The site on this MerR family transcriptional regulator from Lactobacillaceae posed a problem of mixed chemistry. Its helical portion placed two acids, Asp43 and Asp47, beside the rings of Tyr46 and Phe50 and a run of aliphatic side chains, while a nearby strand offered backbone hydrogen bonds. A binder had to cover greasy surface without stranding charged groups away from water.

The target sequence was: MLKISEMAKLADTTRRTLIFYDEKDVFKPARKTSTGYRYYTYDQLYDLMFIRGLRSLDIPLDKITVSYTHL

The starting binder was a nanobody with the sequence: QVQLVESGGGLVQAGGSLRLSCAASGFTSSNYVMGWYRQAPGKEREFVAAIRMIRGTTYYADSVKGRFTISRDNAKNTVYLQMNSLKPEDTAVYYCAVVPLTYYNPSSGKHYWGQGTQVTVSS

Predicted starting complex, target first:
């Protein structure tokens, strides 16, 4: 599991961006603790790379639904 | 060299169905996304649906969720878009894309585009 700071570093983005994505339901952490800490899987890095590619194309993300396969 | 072969577009009446296909080749990443985008005249390109080819994670624009279904055949590097309950507002050129995902590659997340196929929905 990756903490939000570790995920932000790996994806070359910021914690603020990841919190914004969670709040907009664009990209959500795999786990959120009762105290609000966000944790991500390594596999979610690939989802985030795809989502960032959409942003670089100026595609609006506010109306996208993601269905994660739980394994 | 990345190549995409699209098929399945056409003219259909409202309420009808079409199935689009797209086969990809010419890349070596085992971790990639394939998907569909559309662009109507005078409008910006719009995301439609995508699937992580190995993992199976799906992404849908809310405007098509419940009506369109994306699926894949990994053995053929092929993605399908089943479009049901079509509406005149679904009229657009539909573009297939492939997005290779490599952890340390600066080009990771880059879209490679097909030439597009026209879908026209008449009322």
């Amino acid at each position: 599991m990756l903490k939000i700071s570790e995920m932000a570093k790996l994806a070359d983005t910021t914690r603020r961006t990841l919190i914004f994505y969670d709040e907009k339901d664009v990209f959500k952490p795999a786990r959120k603790t009762s105290t609000g800490y966000r944790y991500y899987t390594y596999d979610q890095l690939y989802d985030l790379m795809f989502i960032r590619g959409l942003r670089s194309l100026d595609i609006p993300l506010d109306k996208i639904t993601v269905s994660y396969t739980h394994l | 060299q990345v190549q995409l072969v699209e098929s399945g577009g056409g003219l259909v009446q409202a309420g009808g169905s079409l199935r689009l296909s797209c086969a990809a080749s010419g890349f070596t990443s085992s971790n990639y996304v394939m998907g569909w985008y559309r662009q109507a005249p005078g409008k910006e390109r719009e995301f439609v649906a995508a699937i992580r080819m190995i993992r199976g994670t799906t992404y849908y624009a809310d405007s098509v969720k419940g009506r369109f279904t994306i699926s894949r055949d990994n053995a053929k590097n092929t993605v399908y878009l089943q479009m049901n309950s079509l509406k005149p507002e679904d009229t657009a050129v539909y573009y297939c894309a492939v997005v290779p995902l490599t952890y340390y590659n600066p080009s990771s997340g880059k879209h490679y585009w097909g030439q597009g196929t026209q879908v026209t929905v008449s009322s």

Residues are numbered sequentially along each chain, without an antibody numbering scheme. All structures and changes in binding came from a computer model's assessment of predicted interfaces, and none was measured. Each mutant was compared with the parent sequence, meaning the best design up to that point.

Arg52Leu/Arg55Lys/Tyr59Lys/Gly109Asn sharply decreased predicted affinity. In the parent's CDR2, Arg52 had formed salt bridges with target Asp43 and Asp47, Arg55 had paired with Asp43, and Tyr59 had hydrogen-bonded to Asp47 while lying against Phe50 and Val66. The mutant had no reliable pose, but removing one charge and putting another beside hydrophobic surface may have outweighed the change at the peripheral Gly109 of CDR3.

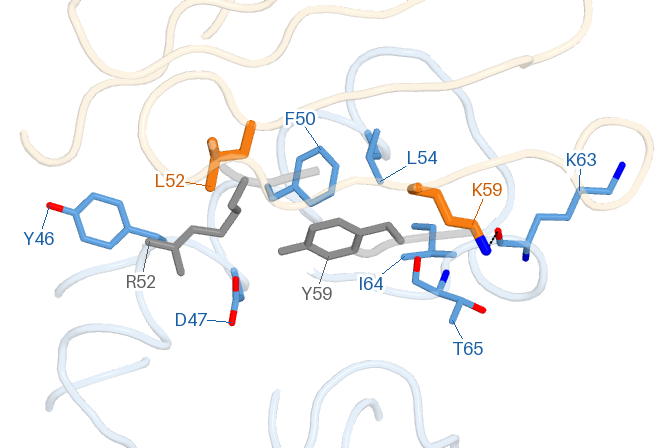
Tyr59Lys and Arg52Leu are shown near target Tyr46, Asp47 and Phe50, with old side chains in gray, new ones in orange and target residues in blue. Each close-up shows one of several predicted models, with close polar atoms joined by dashes; only those that persist from model to model count as bonds in the text.

Val33Ala/Val99Ile came out far behind in the prediction. The two valines, in CDR1 and CDR3, had both touched the target's Phe50. Shrinking one and lengthening the other may have spoiled the fit around that ring, though the model could not place the mutant with confidence.

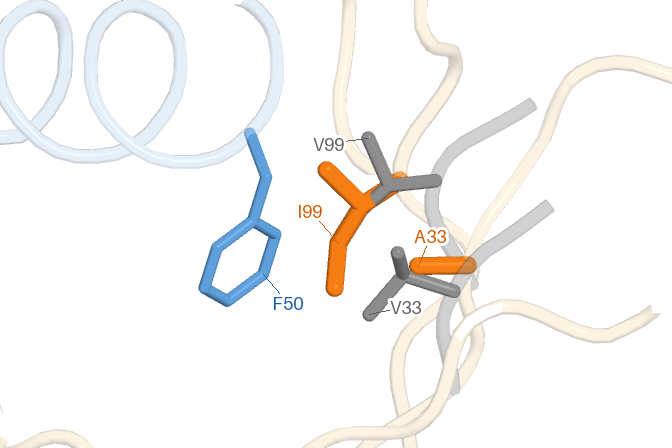
Val99Ile and Val33Ala are drawn with target Phe50.

With Thr58Met/Tyr59Phe/Val99Tyr/His111Phe, predicted affinity increased. Met58 kept the backbone hydrogen bond to target Ser67 and added packing there. Phe59 gave up the hydrogen bond to Asp47 but reached Ile51. In CDR3, Tyr99 extended from target Phe50 to Gly53, and Phe111 covered Phe50, Gly53, Leu54 and Leu57, where histidine had met only Leu57. Glycine leaves room on a helix for a flat ring, so fuller hydrophobic coverage plausibly explained the gain, although no replacement could be credited alone. This mutant became the parent sequence.

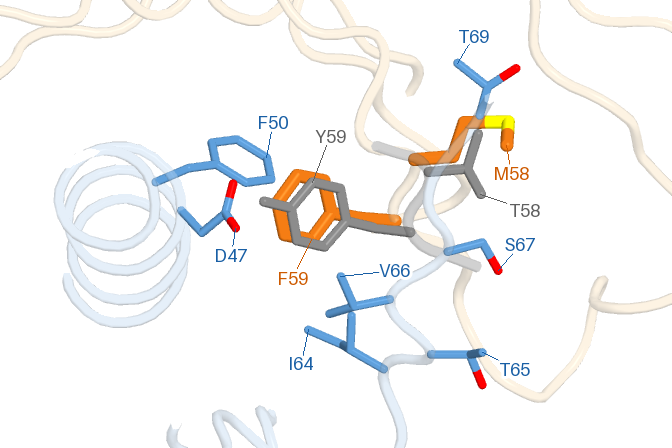
Tyr59Phe and Thr58Met appear beside target Asp47, Phe50, Val66 and Ser67.

Thr102Pro/Tyr103Arg left predicted affinity essentially unchanged. Pro102 settled against target Met49, which threonine had only grazed, while Arg103 lost the tyrosine's faint contact with Leu45 and Tyr46. The binder's Leu101 traded Met49 for Phe50. These small exchanges in CDR3 seemed to cancel, and the parent was kept.

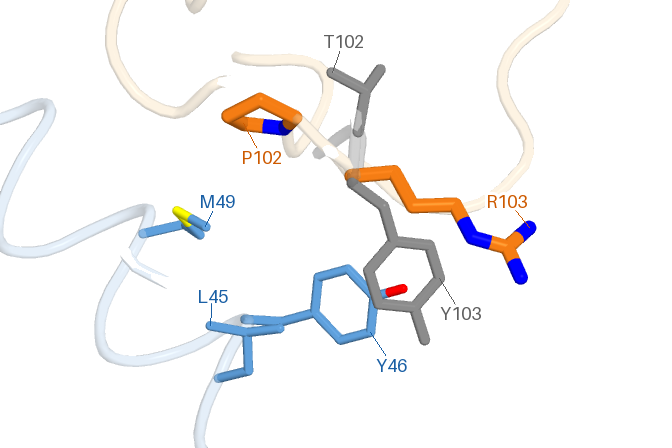
Thr102Pro and Tyr103Arg are shown with target Leu45, Tyr46 and Met49.

Tyr99Phe/Phe111Leu was greatly inferior by the score. Phe99 preserved the tyrosine's contacts with target Phe50 and Gly53, but Leu111 held only Leu57 of its four former partners, and framework Trp113 lost Leu57. The contacts pointed to position 111, where a branched side chain apparently could not stand in for the ring.

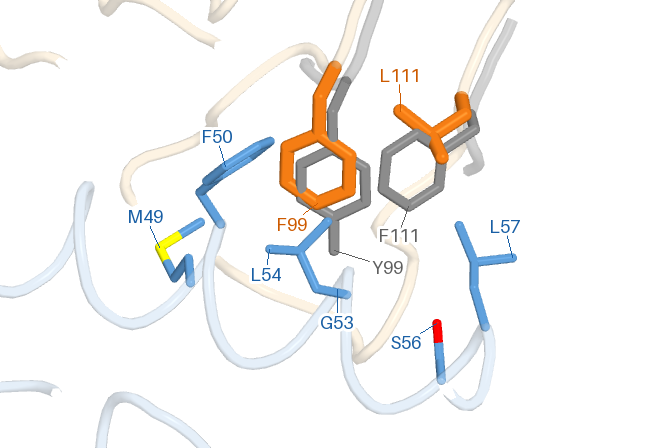
Phe111Leu and Tyr99Phe are drawn against target Phe50, Gly53, Leu54 and Leu57.

Asn31Glu/Arg52Val came out ahead in the prediction. In CDR1, Glu31 rested on target Tyr46, which asparagine had only brushed. Val52 surrendered both of the arginine's salt bridges, but the binder's Arg55 switched from Asp43 to Asp47, and its Thr57 gained a hydrogen bond to Asp47. Removing a bulky residue may have let its neighbors satisfy that acid instead. Both replacements were carried forward in the new parent.

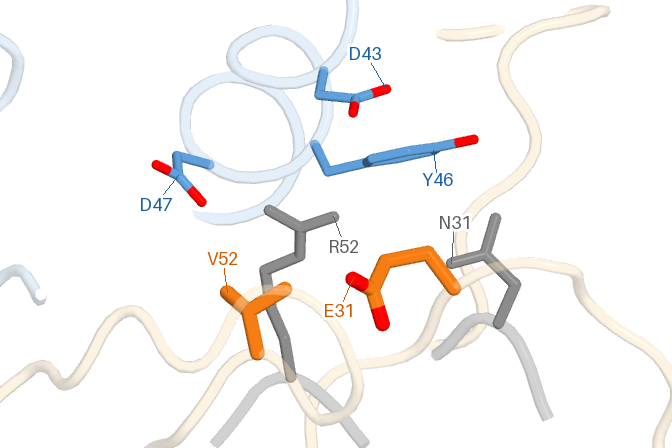
Arg52Val and Asn31Glu appear with target Asp43, Tyr46 and Asp47.

Predicted affinity fell steeply with Ser30Trp/Phe111Met. The binder's Ser30 had lain at the fringe near target Tyr46, whereas Phe111 had covered Phe50, Gly53 and Leu57. No dependable pose emerged. Flexible methionine may have been a poor substitute for a rigid ring, or tryptophan may have crowded CDR1.

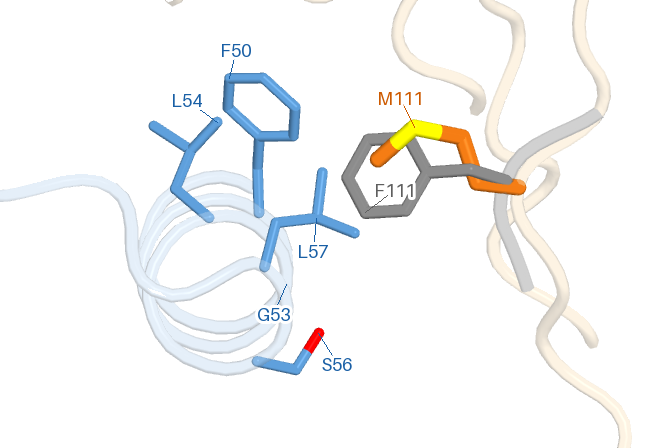
Phe111Met is laid onto the parent's pose near target Phe50, Gly53 and Leu57.

Phe59Tyr/Phe111Asp also finished far behind in the prediction. The binder's Phe59 had sat among target Phe50, Ile51, Ile64 and Val66, and tyrosine returned a hydroxyl to that position. The pose was uncertain, but aspartate at 111 was the stronger suspect, since burying a carboxylate against hydrophobic surface costs it its water without supplying a partner.

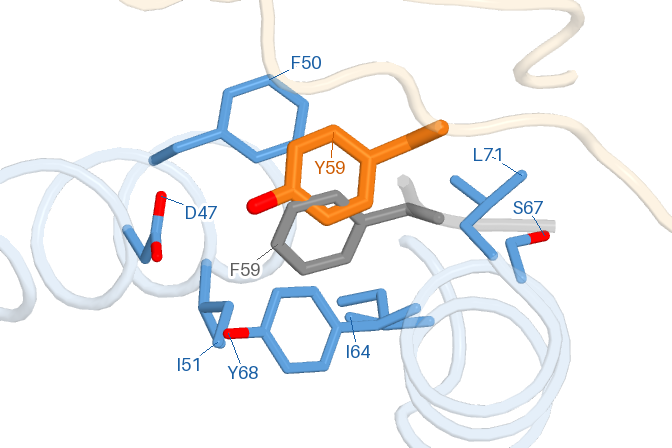
Phe59Tyr is shown among target Asp47, Phe50, Ile51 and Ile64.

For Tyr99Asn/Phe111Tyr, the decrease in predicted affinity was large. Asn99 made no lasting contact, and Tyr111 retained only target Leu57, so neither covered Phe50 or Gly53. Framework Tyr37 and Trp113 also lost their target leucines. New polar contacts, from binder Glu31 to Tyr46 and Arg55 to Asp43, evidently did not compensate.

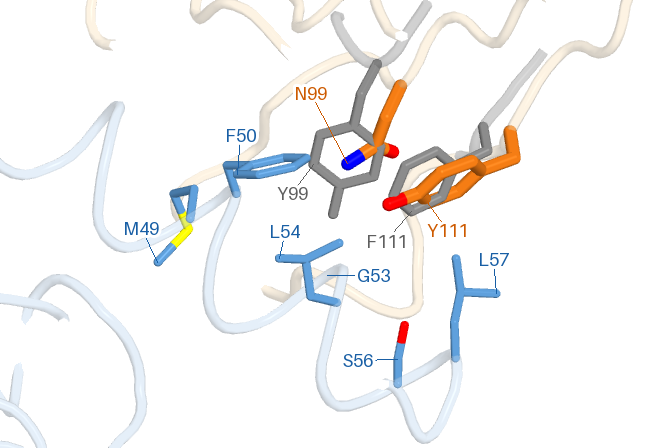
Phe111Tyr and Tyr99Asn are drawn with target Phe50, Gly53 and Leu57.

Glu31Phe/Arg55Lys/Tyr99Asp/Leu101Trp proved much inferior by the score. Lys55 formed salt bridges with both target Asp43 and Asp47, yet Phe31 and Trp101 each lost Tyr46, and Asp99 lost Gly53 while placing a charge against Phe50. An extra ion pair apparently could not make up for the lost packing.

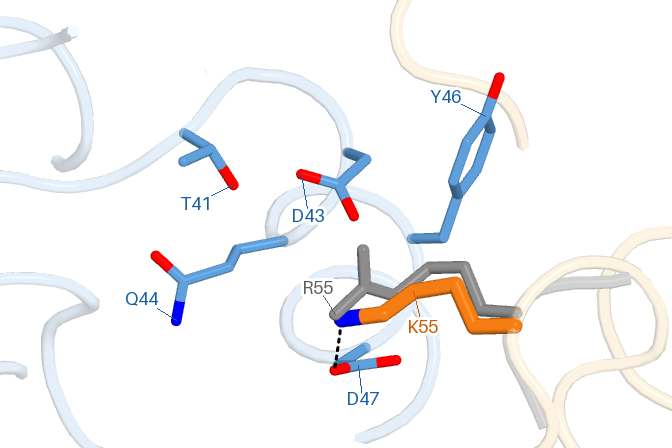
Arg55Lys appears near target Asp43, Gln44 and Asp47.

Val33Asp/Thr57Ser/Phe59Leu/Tyr103Phe lowered predicted affinity drastically. Aspartate replaced a valine that had touched target Phe50, serine lacked the methyl of a threonine that had met Asp47 and Tyr68, and leucine offered less surface than the ring at 59. Position 103 had contributed little contact. Without a credible pose, these liabilities could not be separated.

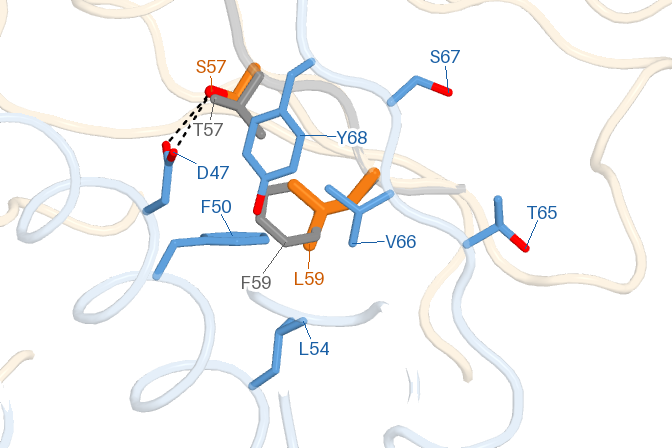
Phe59Leu and Thr57Ser are shown with target Asp47, Phe50, Val66 and Tyr68.

Ser107Phe/Phe111Trp trailed the parent by a wide margin in the prediction. In CDR3, Phe107 exchanged a hydrogen bond to target Asp12 for packing on Asp12 and the target's Arg52. Trp111 reached Phe50, Leu54 and Leu57 but left Gly53, while framework Tyr37 lost Leu54. The larger ring may have displaced its neighbor, though the contacts did not fully explain so large a loss.

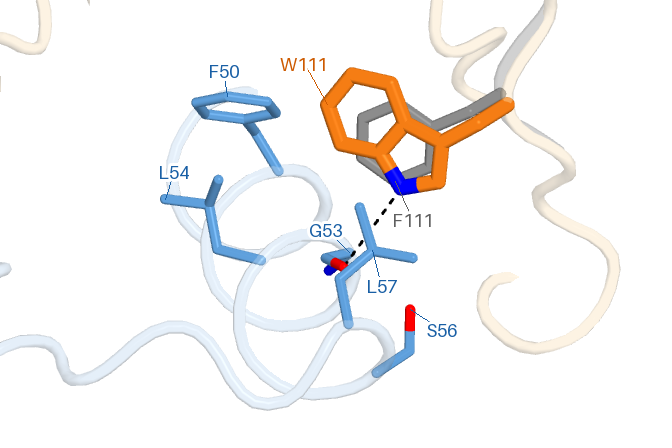
Phe111Trp is drawn against target Phe50, Gly53, Leu54 and Leu57.

Thr102Leu/Pro106Tyr/Ser107Asn/Phe111Thr was far inferior by the score. Beyond enlarging the marginal Thr102, it removed a proline that had rested on target Leu45 and Met49, altered the hydrogen-bond partner of Asp12, and took away the ring at 111. The model found no trustworthy pose, and either a changed CDR3 shape or lost coverage could have been responsible.

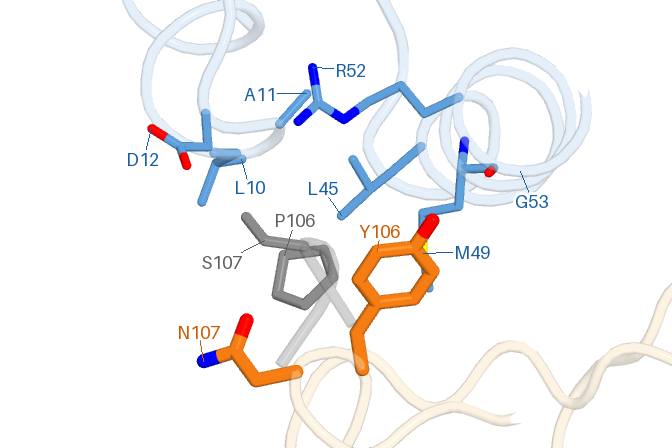
Pro106Tyr and Ser107Asn are laid onto the parent's pose near target Asp12, Leu45 and Met49.

Val52Arg/Met58Thr/Phe59Tyr/Phe111Tyr decreased predicted affinity. Arg52 regained its salt bridges to target Asp43 and Asp47, Thr58 added a hydrogen bond to Ser67, Tyr59 bonded to Asp47, and Tyr111 bonded to the backbone of Gly53 and Leu54. However, position 59 lost target Ile51 and Ile64, position 111 lost Phe50, and binder Arg55 and Thr57 gave up their bonds to Asp47. Polar bonds must first replace bonds to water, which may be why they did not repay the lost packing.

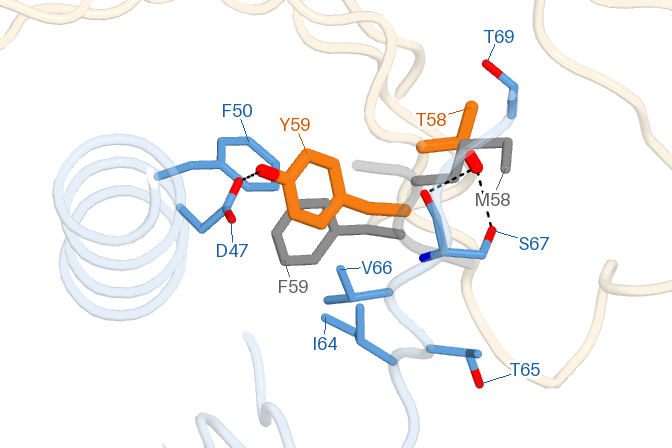
Phe59Tyr and Met58Thr appear with target Asp47, Phe50, Ile64 and Ser67.

The prediction put Glu31Asn/Val33Ile/Met58Thr/Tyr99Ala far behind. Positions 31 and 58, which faced target Tyr46 and Ser67, reverted to their starting residues. Isoleucine added bulk beside Phe50, and alanine removed the ring spanning Phe50 and Gly53. Disturbed packing around Phe50 was a reasonable guess, but the pose was too uncertain to confirm it.

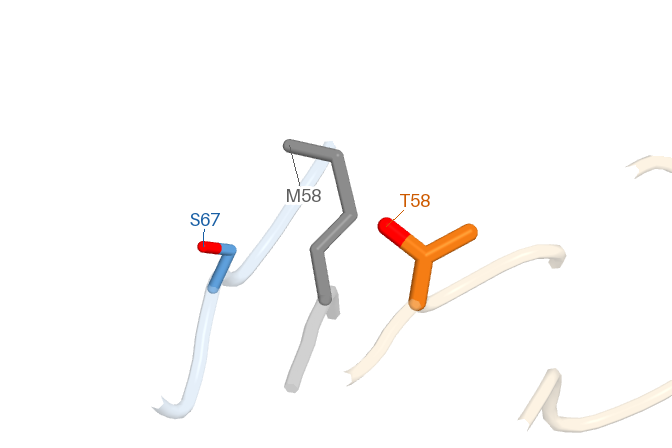
Met58Thr is shown beside target Ser67.

Leu101Val/Thr102Ser was about level with the parent by the score and was not adopted. Val101 kept the leucine's contacts with target Tyr46 and Met49, Ser102 skimmed Met49 as threonine had, and binder Tyr103 gained Tyr42 and Leu45. This part of CDR3 seemed to tolerate modest trimming.

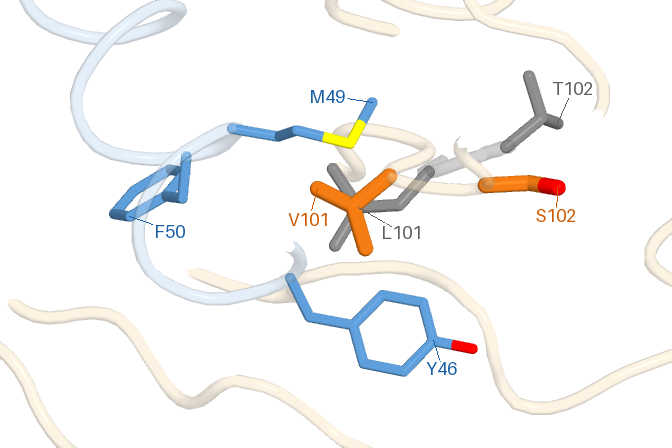
Leu101Val and Thr102Ser are drawn with target Tyr46, Met49 and Phe50.

A large drop in predicted affinity accompanied Ala50Arg/Arg55His. The binder's small Ala50 had lain against the target's Phe50, where a long, charged side chain probably had little room. Histidine, shorter and mostly neutral, was unlikely to sustain Arg55's salt bridge to Asp47. Both explanations remained tentative for lack of a reliable pose.

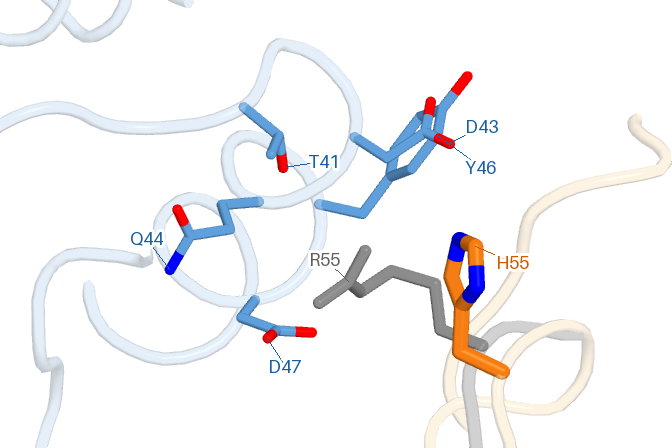
Arg55His is laid onto the parent's pose near target Asp43, Gln44 and Asp47.

Val33Ala/Thr102Pro was superior by the score. Ala33 still touched target Phe50, and Pro102 remained at the edge of Met49. The gains lay elsewhere: binder Arg55 bonded to the backbone of Asp43, Leu101 reached Phe50, and Tyr103 met Leu45. A smaller residue and a stiffer loop may have helped the surfaces settle together. Val33Ala had earlier fared badly alongside Val99Ile, so its effect seemed to depend on its surroundings. This mutant became the parent sequence.

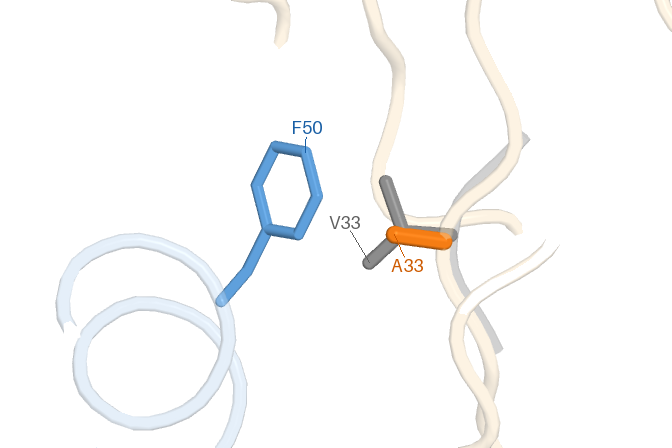
Val33Ala appears next to target Phe50.

Thr57Ile/Leu101Ser reduced predicted affinity severely. Isoleucine lacked the hydroxyl with which binder Thr57 had bonded to target Asp47, and serine lacked the hydrophobic reach with which Leu101 had covered Tyr46, Met49 and Phe50. Each replacement appeared mismatched to its surroundings, although the mutant could not be confidently positioned.

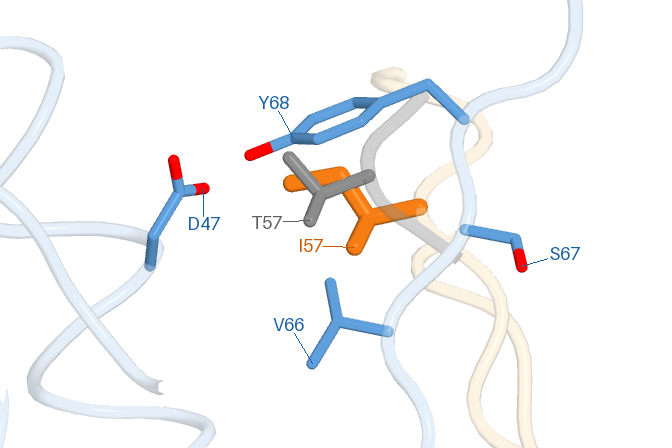
Thr57Ile is shown with target Asp47, Val66, Ser67 and Tyr68.

The best design overall carried Asn31Glu/Val33Ala/Arg52Val/Thr58Met/Tyr59Phe/Val99Tyr/Thr102Pro/His111Phe. It came out far ahead of the starting nanobody in the prediction, with a confidently modelled interface.

Its sequence was: QVQLVESGGGLVQAGGSLRLSCAASGFTSSEYAMGWYRQAPGKEREFVAAIVMIRGTMFYADSVKGRFTISRDNAKNTVYLQMNSLKPEDTAVYYCAVYPLPYYNPSSGKFYWGQGTQVTVSS

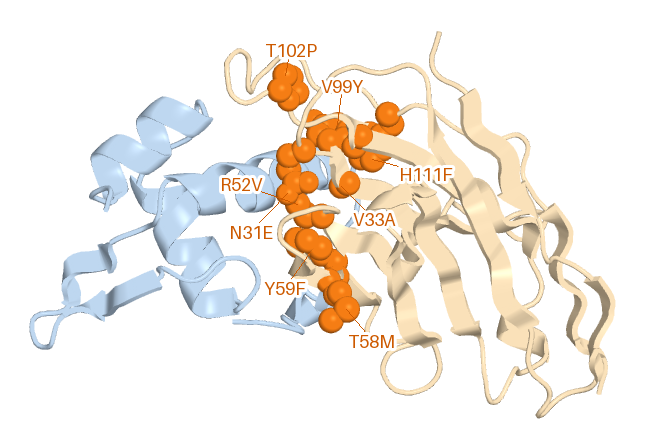
The whole final complex shows the target in pale blue, the binder in pale orange and the side chains that differ from the start as orange spheres.

The predictions favored a close hydrophobic fit around target Phe50 and the neighboring Gly53, Leu54 and Leu57. The binder supplied it with phenylalanine at 59 and 111, tyrosine at 99, small residues at 33 and 50, and an aliphatic side chain at 101, supported by framework Tyr37, Phe47 and Trp113. At the acidic edge, the favored arrangement paired binder Arg55 and Thr57 with target Asp47, leaving a compact valine at 52 and Glu31 against target Tyr46. Binder residues 58, 60 and 62 held the target's strand and adjoining loop through backbone hydrogen bonds, while positions 102 and 103 appeared more forgiving.

The predictions disfavored charged or small polar residues facing target Phe50, and trading hydrophobic coverage for extra salt bridges or hydrogen bonds. Every mutant that replaced the binder's Phe111 or Tyr99 fell behind, even when another aromatic residue took its place. Because replacements always came in groups, these preferences were inferred from recurring patterns and were not isolated one residue at a time.